Scientist: The helices of this site mix greasy leucines and a methionine with lysines, arginines and acids. How does a binder cover the hydrocarbon while keeping the polar groups satisfied? The target is a site-specific integrase from Bacillaceae, and the binder is a nanobody, numbered sequentially along its chain.

Target sequence: MLLSEALENYQSDKMLEGYSLQTLKAYTVQYNLLVKHFPQEVKLEEIEHRDLKAYLVKDSERLKPASLGYRIHFVKSLFKWANDEGFIKNNPARKPKEPKTSIRI

Starting nanobody: QVQLQESGGGLVQAGGSLRLSCAASGTIFKNAIMGWYRQAPGKEREFVATILGLNLTYYADSVKGRFTISRDNAKNTVYLQMNSLKPEDTAVYYCAVEGGVGLEDDDEDDYWGQGTQVTVSS

This is the structural model for those sequences.
Amino acid sequence: MLLSEALENYQSDKMLEGYSLQTLKAYTVQYNLLVKHFPQEVKLEEIEHRDLKAYLVKDSERLKPASLGYRIHFVKSLFKWANDEGFIKNNPARKPKEPKTSIRI
Amino acid sequence: QVQLQESGGGLVQAGGSLRLSCAASGTIFKNAIMGWYRQAPGKEREFVATILGLNLTYYADSVKGRFTISRDNAKNTVYLQMNSLKPEDTAVYYCAVEGGVGLEDDDEDDYWGQGTQVTVSS
């Protein structure tokens, strides 16, 4: 699954979970910022932990702590969703040394 | 830089229909948050409808089942089809493109149109 294709599926699932319009708007903004950072054809499985860290560091000095916190939270939520749905095998938003999902299976 | 231009407002009898259009000039992100708001005389601006990305739509309770938001990405245009209009729908209708939608890395601003008047007579 391409990063650019994930938003529709992600938002549909979060809407069914009862997420508010305000939350879904905030997630759309965060998704668009993430997509702007990566190549248009990048697959979710090609994104590594170091790539996400580079994304988060890029604006870290400019952003208020709460804004950076929202960005970190969204990145973790998106890749946890992708892993839980089976679109990716390993969650790059976690450190690669200790994948709890692999231990539980 | 994004500029928004609304059209399609006017005077209509209760029970009638209007279709509002909002053309965005400049380049916007294809998953931009686009929406419609309205302000009646003496009232605060209120939410009417929004479209997130390509397909996900939300409506205020007062307009559900009567209004339909849609988007044509090829034309950078959002529409509001308003059916079964009531005098209570009388307001200035504003188009909006919300947060993080320009092509510049740090463009988190909201963009608003100048508004179009909708008047529904009894």
């Amino acid at each position: 699954m391409l990063l650019s294709e994930a938003l529709e599926n992600y938002q549909s699932d979060k809407m069914l979970e009862g997420y508010s319009l305000q939350t879904l708007k905030a997630y759309t903004v965060q998704y668009n910022l993430l997509v702007k950072h990566f190549p248009q054809e990048v697959k979710l499985e090609e994104i590594e932990h170091r790539d996400l860290k580079a994304y988060l560091v890029k604006d870290s000095e400019r952003l208020k702590p709460a804004s950076l916190g929202y960005r970190i939270h969204f990145v973790k939520s998106l890749f946890k969703w992708a892993n839980d749905e089976g679109f990716i095998k390993n969650n790059p938003a976690r450190k690669p040394k200790e994948p709890k999902t692999s231990i539980r299976i | 830089q994004v500029q928004l231009q609304e059209s399609g407002g006017g005077l209509v009898q209760a029970g009638g229909s209007l279709r509002l259009s909002c053309a965005a000039s400049g380049t916007i992100f294809k998953n931009a948050i686009m929406g419609w708001y309205r302000q009646a005389p003496g009232k605060e601006r209120e939410f009417v409808a929004t479209i997130l990305g390509l397909n996900l739509t939300y409506y205020a309770d007062s307009v559900k089942g009567r209004f339909t938001i849609s988007r044509d990405n090829a034309k950078n245009t959002v529409y509001l089809q308003m059916n079964s209009l009531k005098p209570e729908d009388t307001a200035v209708y504003y188009c909006a493109v919300e947060g993080g939608v320009g092509l510049e890395d740090d463009d988190e601003d909201d963009y608003w149109g100048q508004g179009t008047q909708v008047t529904v007579s009894s």

Colleague: We can compare each variant with the running best, at first the starting nanobody. All structures and outcomes here are computed by a prediction model, not measured, and real binding may differ.

Scientist: Take L56W, in CDR2, where the leucine rests against the target's Gln11 and Met15. Which way does the affinity move?

Colleague: Downward, in the prediction, so the leucine stays. The model cannot place this variant with confidence. The indole may be too bulky for that stretch of helix.

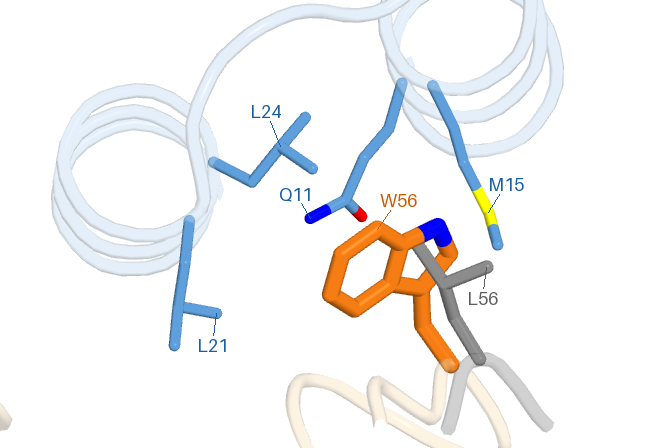
L56W is shown with the target's Gln11, Met15, Leu21 and Leu24, with the old side chain gray, the new one orange and target residues blue. Dashes in these pictures mark polar contacts in a single prediction; the discussion ignores those that don't recur across predictions.

Scientist: In CDR1, Ile33 lies against the target's Lys25 and Thr28. Should I prioritize I33Y?

Colleague: Yes, predicted binding rises, and this becomes the running best. Tyr33 contacts the target's Leu21, Leu24 and Lys25 and hydrogen-bonds to Gln11, while the binder's Leu52 trades Leu24 for Leu7 and Gln11. A ring with a polar tip seems to suit a greasy patch edged by an amide.

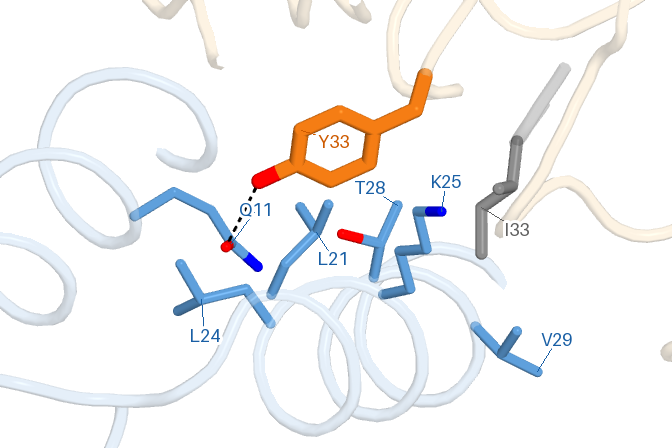
I33Y is shown with the target's Gln11, Leu21, Leu24, Lys25, Thr28 and Val29.

Scientist: Gly53 in CDR2 only grazes the target's Glu8. Does G53A make the association less stable?

Colleague: Yes, far less stable in the model, with no dependable arrangement of the complex. So light a contact doesn't explain that. Perhaps the loop needs glycine's backbone freedom, or lacks room for a methyl.

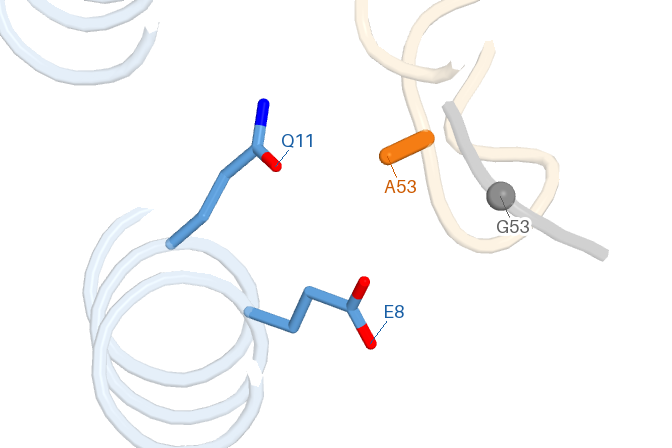
G53A is shown with the target's Glu8 and Gln11.

Scientist: Val101 in CDR3 nestles against the target's Val29, Asn32 and Leu33. Where does V101W take the affinity?

Colleague: Sharply downward, by prediction, and the binder's position becomes uncertain. A shallow spot that accommodates valine probably cannot take a double ring.

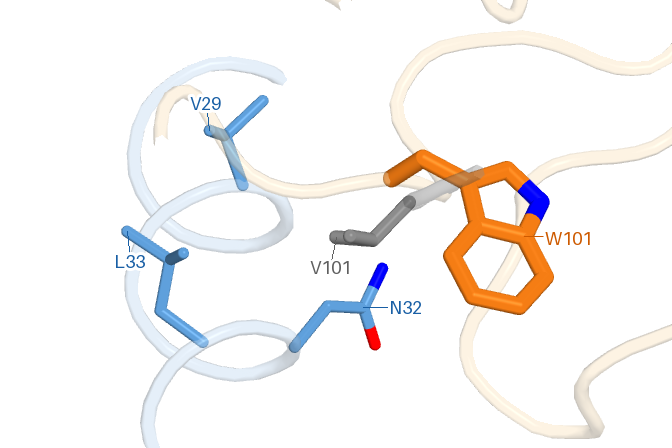
V101W is shown with the target's Val29, Asn32 and Leu33.

Scientist: Is Y33R worth prioritizing? It replaces the tyrosine that bonds to the target's Gln11 and covers Leu21, Leu24 and Lys25.

Colleague: No, predicted binding falls steeply, and no reliable complex emerges. Arginine can donate hydrogen bonds, but it would presumably put a positive charge among leucines and beside the target's Lys25.

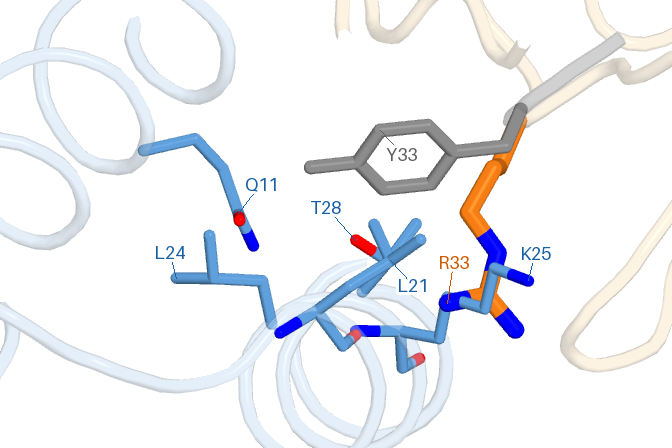
Y33R, overlaid on the earlier design's pose, is shown with the target's Gln11, Leu21, Leu24, Lys25 and Thr28.

Scientist: Tyr58 in CDR2 sits on the target's Met15, Leu21 and Leu24. Does Y58F destabilize the association?

Colleague: No, it is predicted to become more stable, and Phe58 is carried forward. The ring keeps the same neighbors, and that nonpolar patch likely offers a hydroxyl nothing to offset its lost water. Elsewhere, the binder's Asn31 and Gly100 gain hydrogen bonds to the target's Ser4 and Lys36, though Val101 loses some contact.

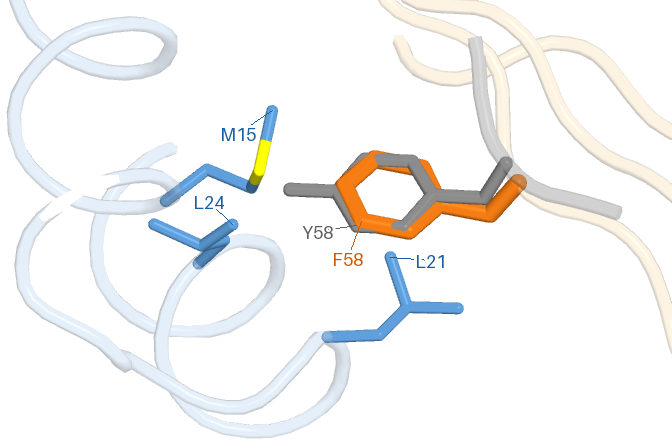
Y58F is shown with the target's Met15, Leu21 and Leu24.

Scientist: The binder's Leu56 now touches the target's Gln11, Ser12 and Met15. Which direction does affinity go with L56Q?

Colleague: The prediction drops a long way, and the model finds no convincing fit. Glutamine is near leucine in size but polar. Taken with the tryptophan, that suggests both shape and greasiness matter beside the methionine.

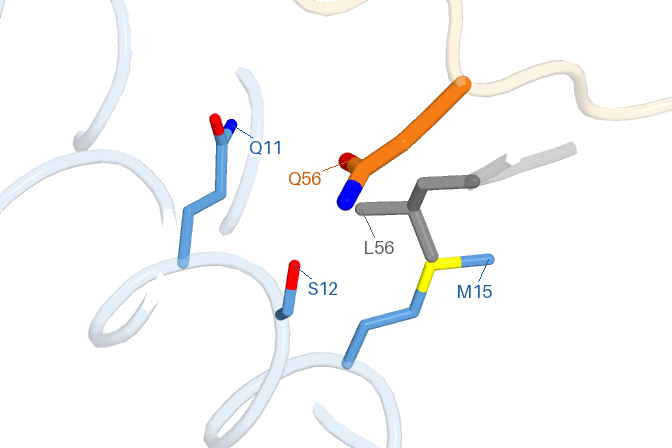
L56Q is shown with the target's Gln11, Ser12 and Met15.

Scientist: Consider L52I/G100V/D107Y. Leu52 contacts the target's Leu7 and Gln11, and in CDR3 both Gly100 and Asp107 make backbone hydrogen bonds to its Lys36. Should I prioritize it?

Colleague: There's no particular reason to. Predicted binding is about unchanged, so the running best stands. Ile52 keeps only Leu7, Val100 skims the target's Val29 and Asn32, and Tyr107 finds no lasting partner. Bonds to Lys36 are lost, while the binder's Val101 and Asp106 gain contact with the target's Leu33. Gains and losses may cancel.

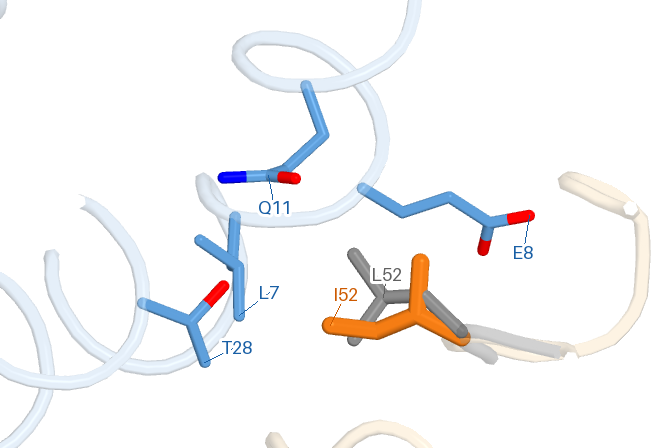
L52I is shown with the target's Leu7, Glu8, Gln11 and Thr28.

Scientist: In G100L/L103E/E104D, all in CDR3, the old Gly100 and Glu104 have backbone hydrogen bonds to the target's Lys36, which Leu103 just brushes. Is the association less stable?

Colleague: No, more stable in the model, and all three changes join the running best. Yet Leu100 and Glu103 hardly meet the target, and Asp104 has no consistent contact. The binder's Val101 settles back against the target's Val29, Asn32 and Leu33, so the loop may be better seated. No single change can take the credit.

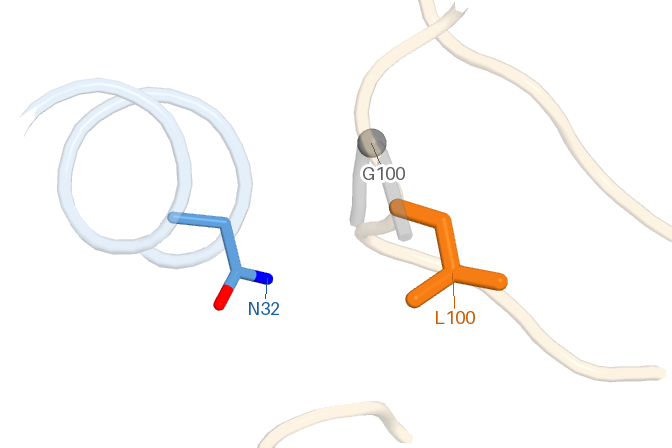
G100L is shown with the target's Asn32.

Scientist: Asn55 in CDR2 has a backbone hydrogen bond to the target's Glu8. How does affinity move with N55S?

Colleague: It is expected to stay put, so Asn55 remains. Serine keeps the backbone bond and adds one from its side chain. An exposed hydrogen bond often earns little, because water serves about as well.

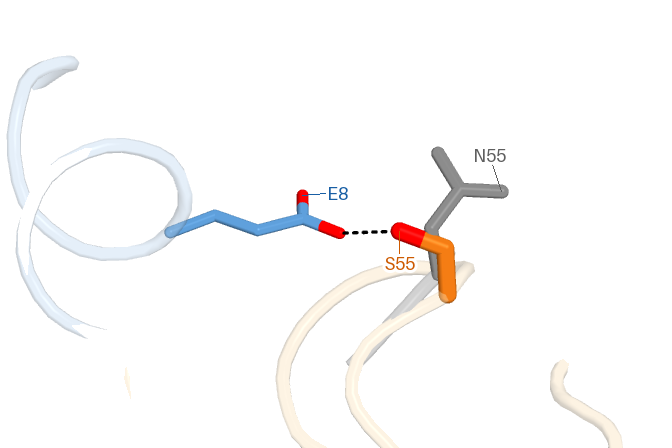
N55S is shown with the target's Glu8.

Scientist: F58Y returns the hydroxyl to the ring lying on the target's Met15, Leu21 and Leu24. Should it be a priority?

Colleague: No, modelled binding falls, and we keep phenylalanine. Tyr58 holds on to Met15 and Leu21 but loses Leu24. The comparison agrees in both directions, which supports a preference for a wholly nonpolar ring.

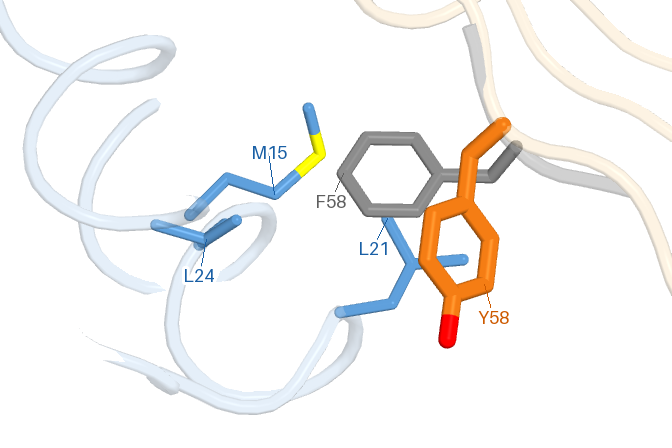
F58Y is shown with the target's Met15, Leu21 and Leu24.

Scientist: Next is Y33R/L56V/D105N. Tyr33 spans the target's Gln11, Leu21, Leu24 and Lys25, Leu56 meets its Gln11, Ser12 and Met15, and Asp105 in CDR3 forms a salt bridge with its Arg62. Does stability suffer?

Colleague: Yes, greatly, in the prediction, and the model cannot settle on a binding mode. Y33R had that effect alone and could account for it, so we learn little about the other two changes.

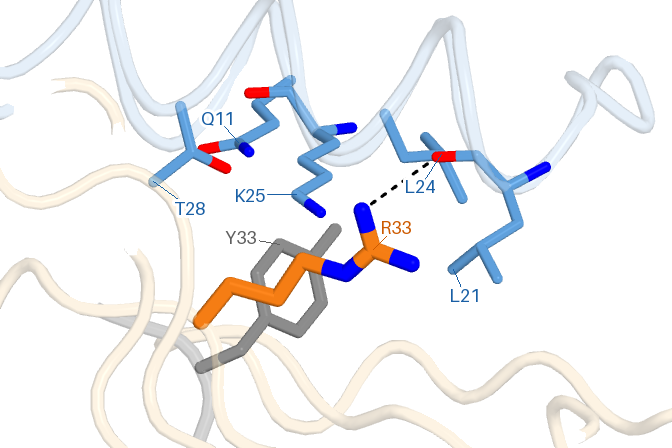
Y33R is shown with the target's Gln11, Leu21, Leu24, Lys25 and Thr28.

Scientist: D105S alters just the aspartate paired with the target's Arg62. Which way does affinity go?

Colleague: Upward, as computed, giving a new running best. Ser105 gives up the salt bridge and makes a backbone hydrogen bond to the target's Lys36. The binder's Asp106 gains contact with the target's Leu33, although it also nears the like-charged Asp59. Removing an acid from this very acidic loop may let its neighbor sit better.

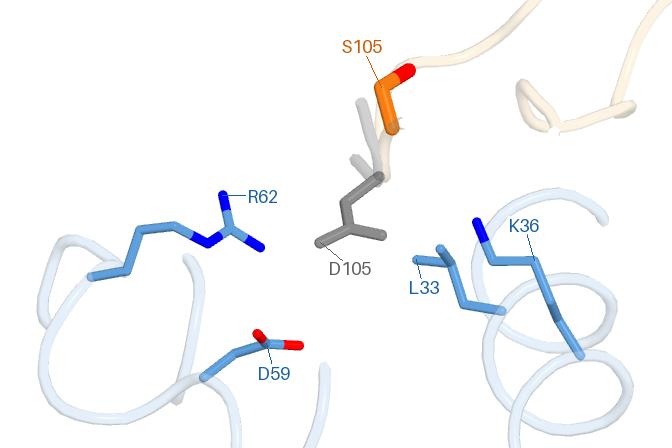
D105S is shown with the target's Leu33, Lys36, Asp59 and Arg62.

Scientist: Would you prioritize Y33I/D106E/E108D? Tyr33 has its Gln11 bond and its contacts with Leu21, Leu24 and Lys25. Asp106 lies by the target's Leu33 and Asp59 and forms salt bridges with Lys36, Arg62 and Arg71. Glu108 leans on the target's Val29.

Colleague: No, predicted binding falls heavily. Ile33 touches only the target's Lys25 and Thr28, Glu106 loses the salt bridges and meets the target's Leu63, and Asp108 stays on Val29. The loss of either the ring or the salt bridges could be responsible, and this variant cannot separate them.

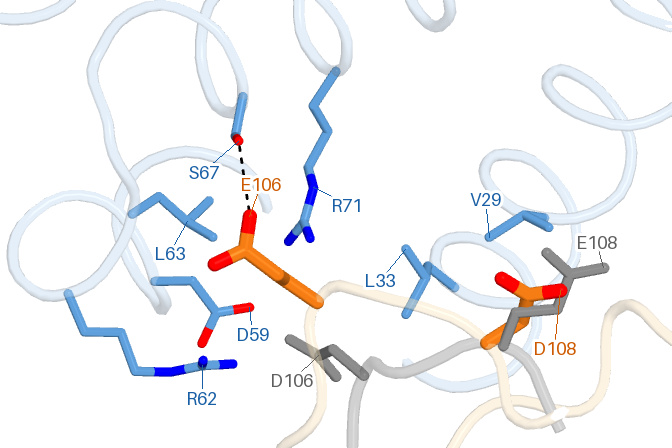
D106E and E108D are shown with the target's Val29, Leu33, Asp59, Arg62, Leu63, Ser67 and Arg71.

Scientist: Then there is N31E/E98N/S105G. The binder's Asn31, in CDR1, hydrogen-bonds to the target's Ser4 and Asn32 and touches its Leu7 and Tyr31. Glu98 in CDR3 forms a salt bridge with the target's Lys25, and Ser105 has its backbone bond to Lys36. Is the association less stable?

Colleague: Yes, much less stable by prediction, with no trustworthy placement. Glu31 would bring charge near the target's Glu8, Asn98 cannot form the salt bridge, and Gly105 may loosen the loop. Any of these could contribute.

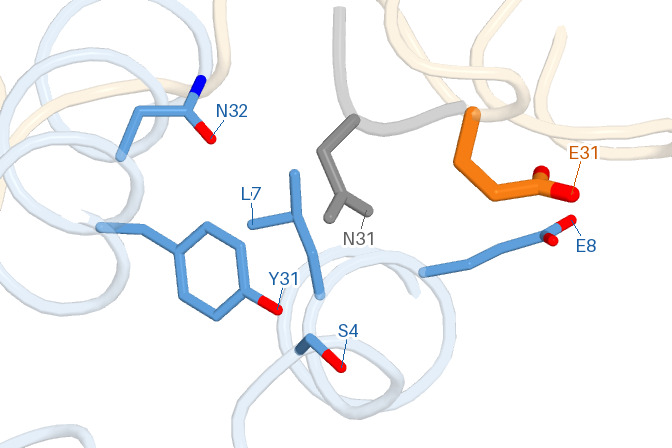
N31E, overlaid on the earlier design's pose, is shown with the target's Ser4, Leu7, Glu8, Tyr31 and Asn32.

Scientist: What does affinity do with Y33P, in place of the ring that reaches the target's Gln11, Leu21, Leu24 and Lys25?

Colleague: It is predicted to plunge, and the docking is left unresolved. Proline has neither the reach nor the hydroxyl, and it may also distort the binder's backbone.

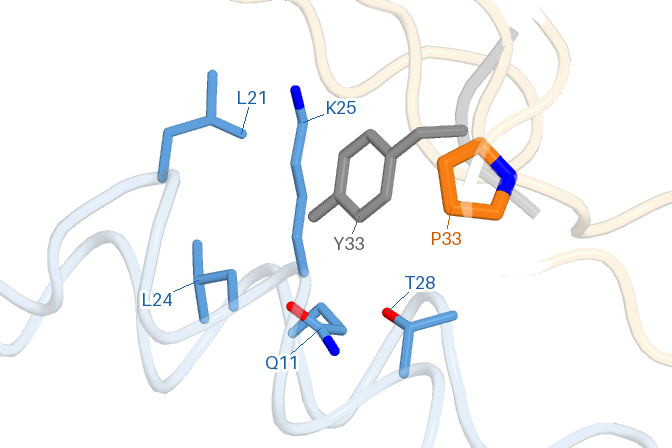
Y33P, overlaid on the earlier design's pose, is shown with the target's Gln11, Leu21, Leu24, Lys25 and Thr28.

Scientist: Gly102 in CDR3 makes a backbone hydrogen bond to the target's Lys36. Does G102D deserve priority?

Colleague: Not particularly. Expected binding is about the same, and the glycine stays. Asp102 keeps the backbone bond without adding a salt bridge, so its side chain probably faces water.

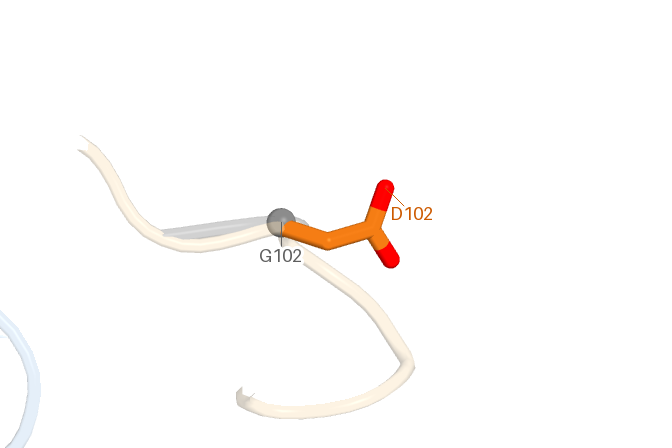
G102D is shown with no target residue close enough to be drawn.

Scientist: And Y33I alone, replacing the tyrosine on the target's Gln11, Leu21, Leu24 and Lys25? Is the association less stable?

Colleague: Yes, far less stable in the model. Ile33 falls back on Lys25 and Thr28, and the binder's Asn31 loses its hold on the target's Ser4, Tyr31 and Asn32. The tyrosine seems to help seat its CDR1 neighbor too. Since this change suffices for a large drop, the cost of D106E/E108D remains unknown.

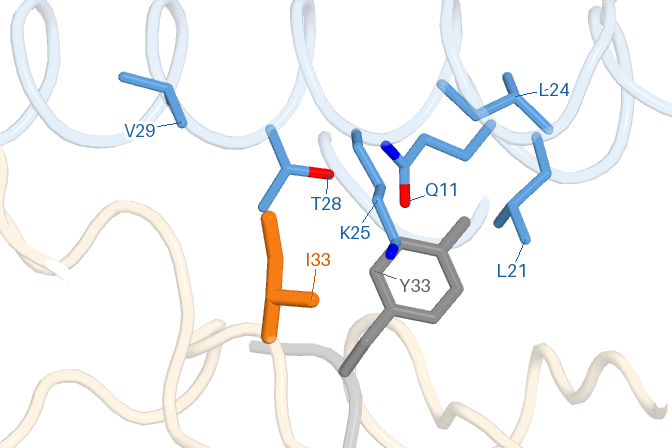
Y33I is shown with the target's Gln11, Leu21, Leu24, Lys25, Thr28 and Val29.

Scientist: Which design comes out best overall?

Colleague: The one carrying I33Y/Y58F/G100L/L103E/E104D/D105S. It is predicted to bind far better than the start, with a confidently modelled interface.

Final nanobody: QVQLQESGGGLVQAGGSLRLSCAASGTIFKNAYMGWYRQAPGKEREFVATILGLNLTFYADSVKGRFTISRDNAKNTVYLQMNSLKPEDTAVYYCAVEGLVGEDSDDEDDYWGQGTQVTVSS

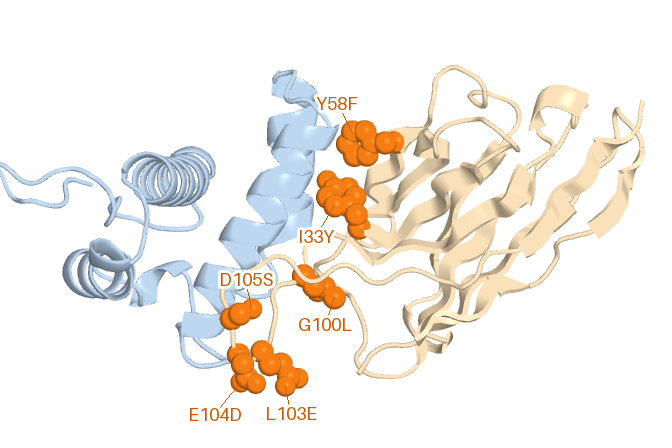
The whole final complex is shown with the target pale blue, the binder pale orange and the side chains that differ from the start as orange spheres.

Scientist: So what does this target want from a binder?

Colleague: The predictions favor close-fitting cover for the target's Met15, Leu21 and Leu24. On the binder, that means tyrosine at 33, which also bonds to the target's Gln11, phenylalanine at 58 and leucine at 56. They also favor glycine at 53 and a compact valine at 101, against the target's Val29, Asn32 and Leu33.

Around that core, the best model has the binder's Asn31 bonding to Ser4 and Asn32, Glu98 pairing with Lys25, and Asp106 with Lys36, Arg62 and Arg71, though none of these binder residues is changed alone. Serine is preferred to aspartate at 105, while 55 and 102 tolerate the small polar replacements tried.

The predictions argue against tryptophan at 56 or 101, glutamine at 56, alanine at 53, a hydroxyl on the ring at 58, and isoleucine, arginine or proline at 33.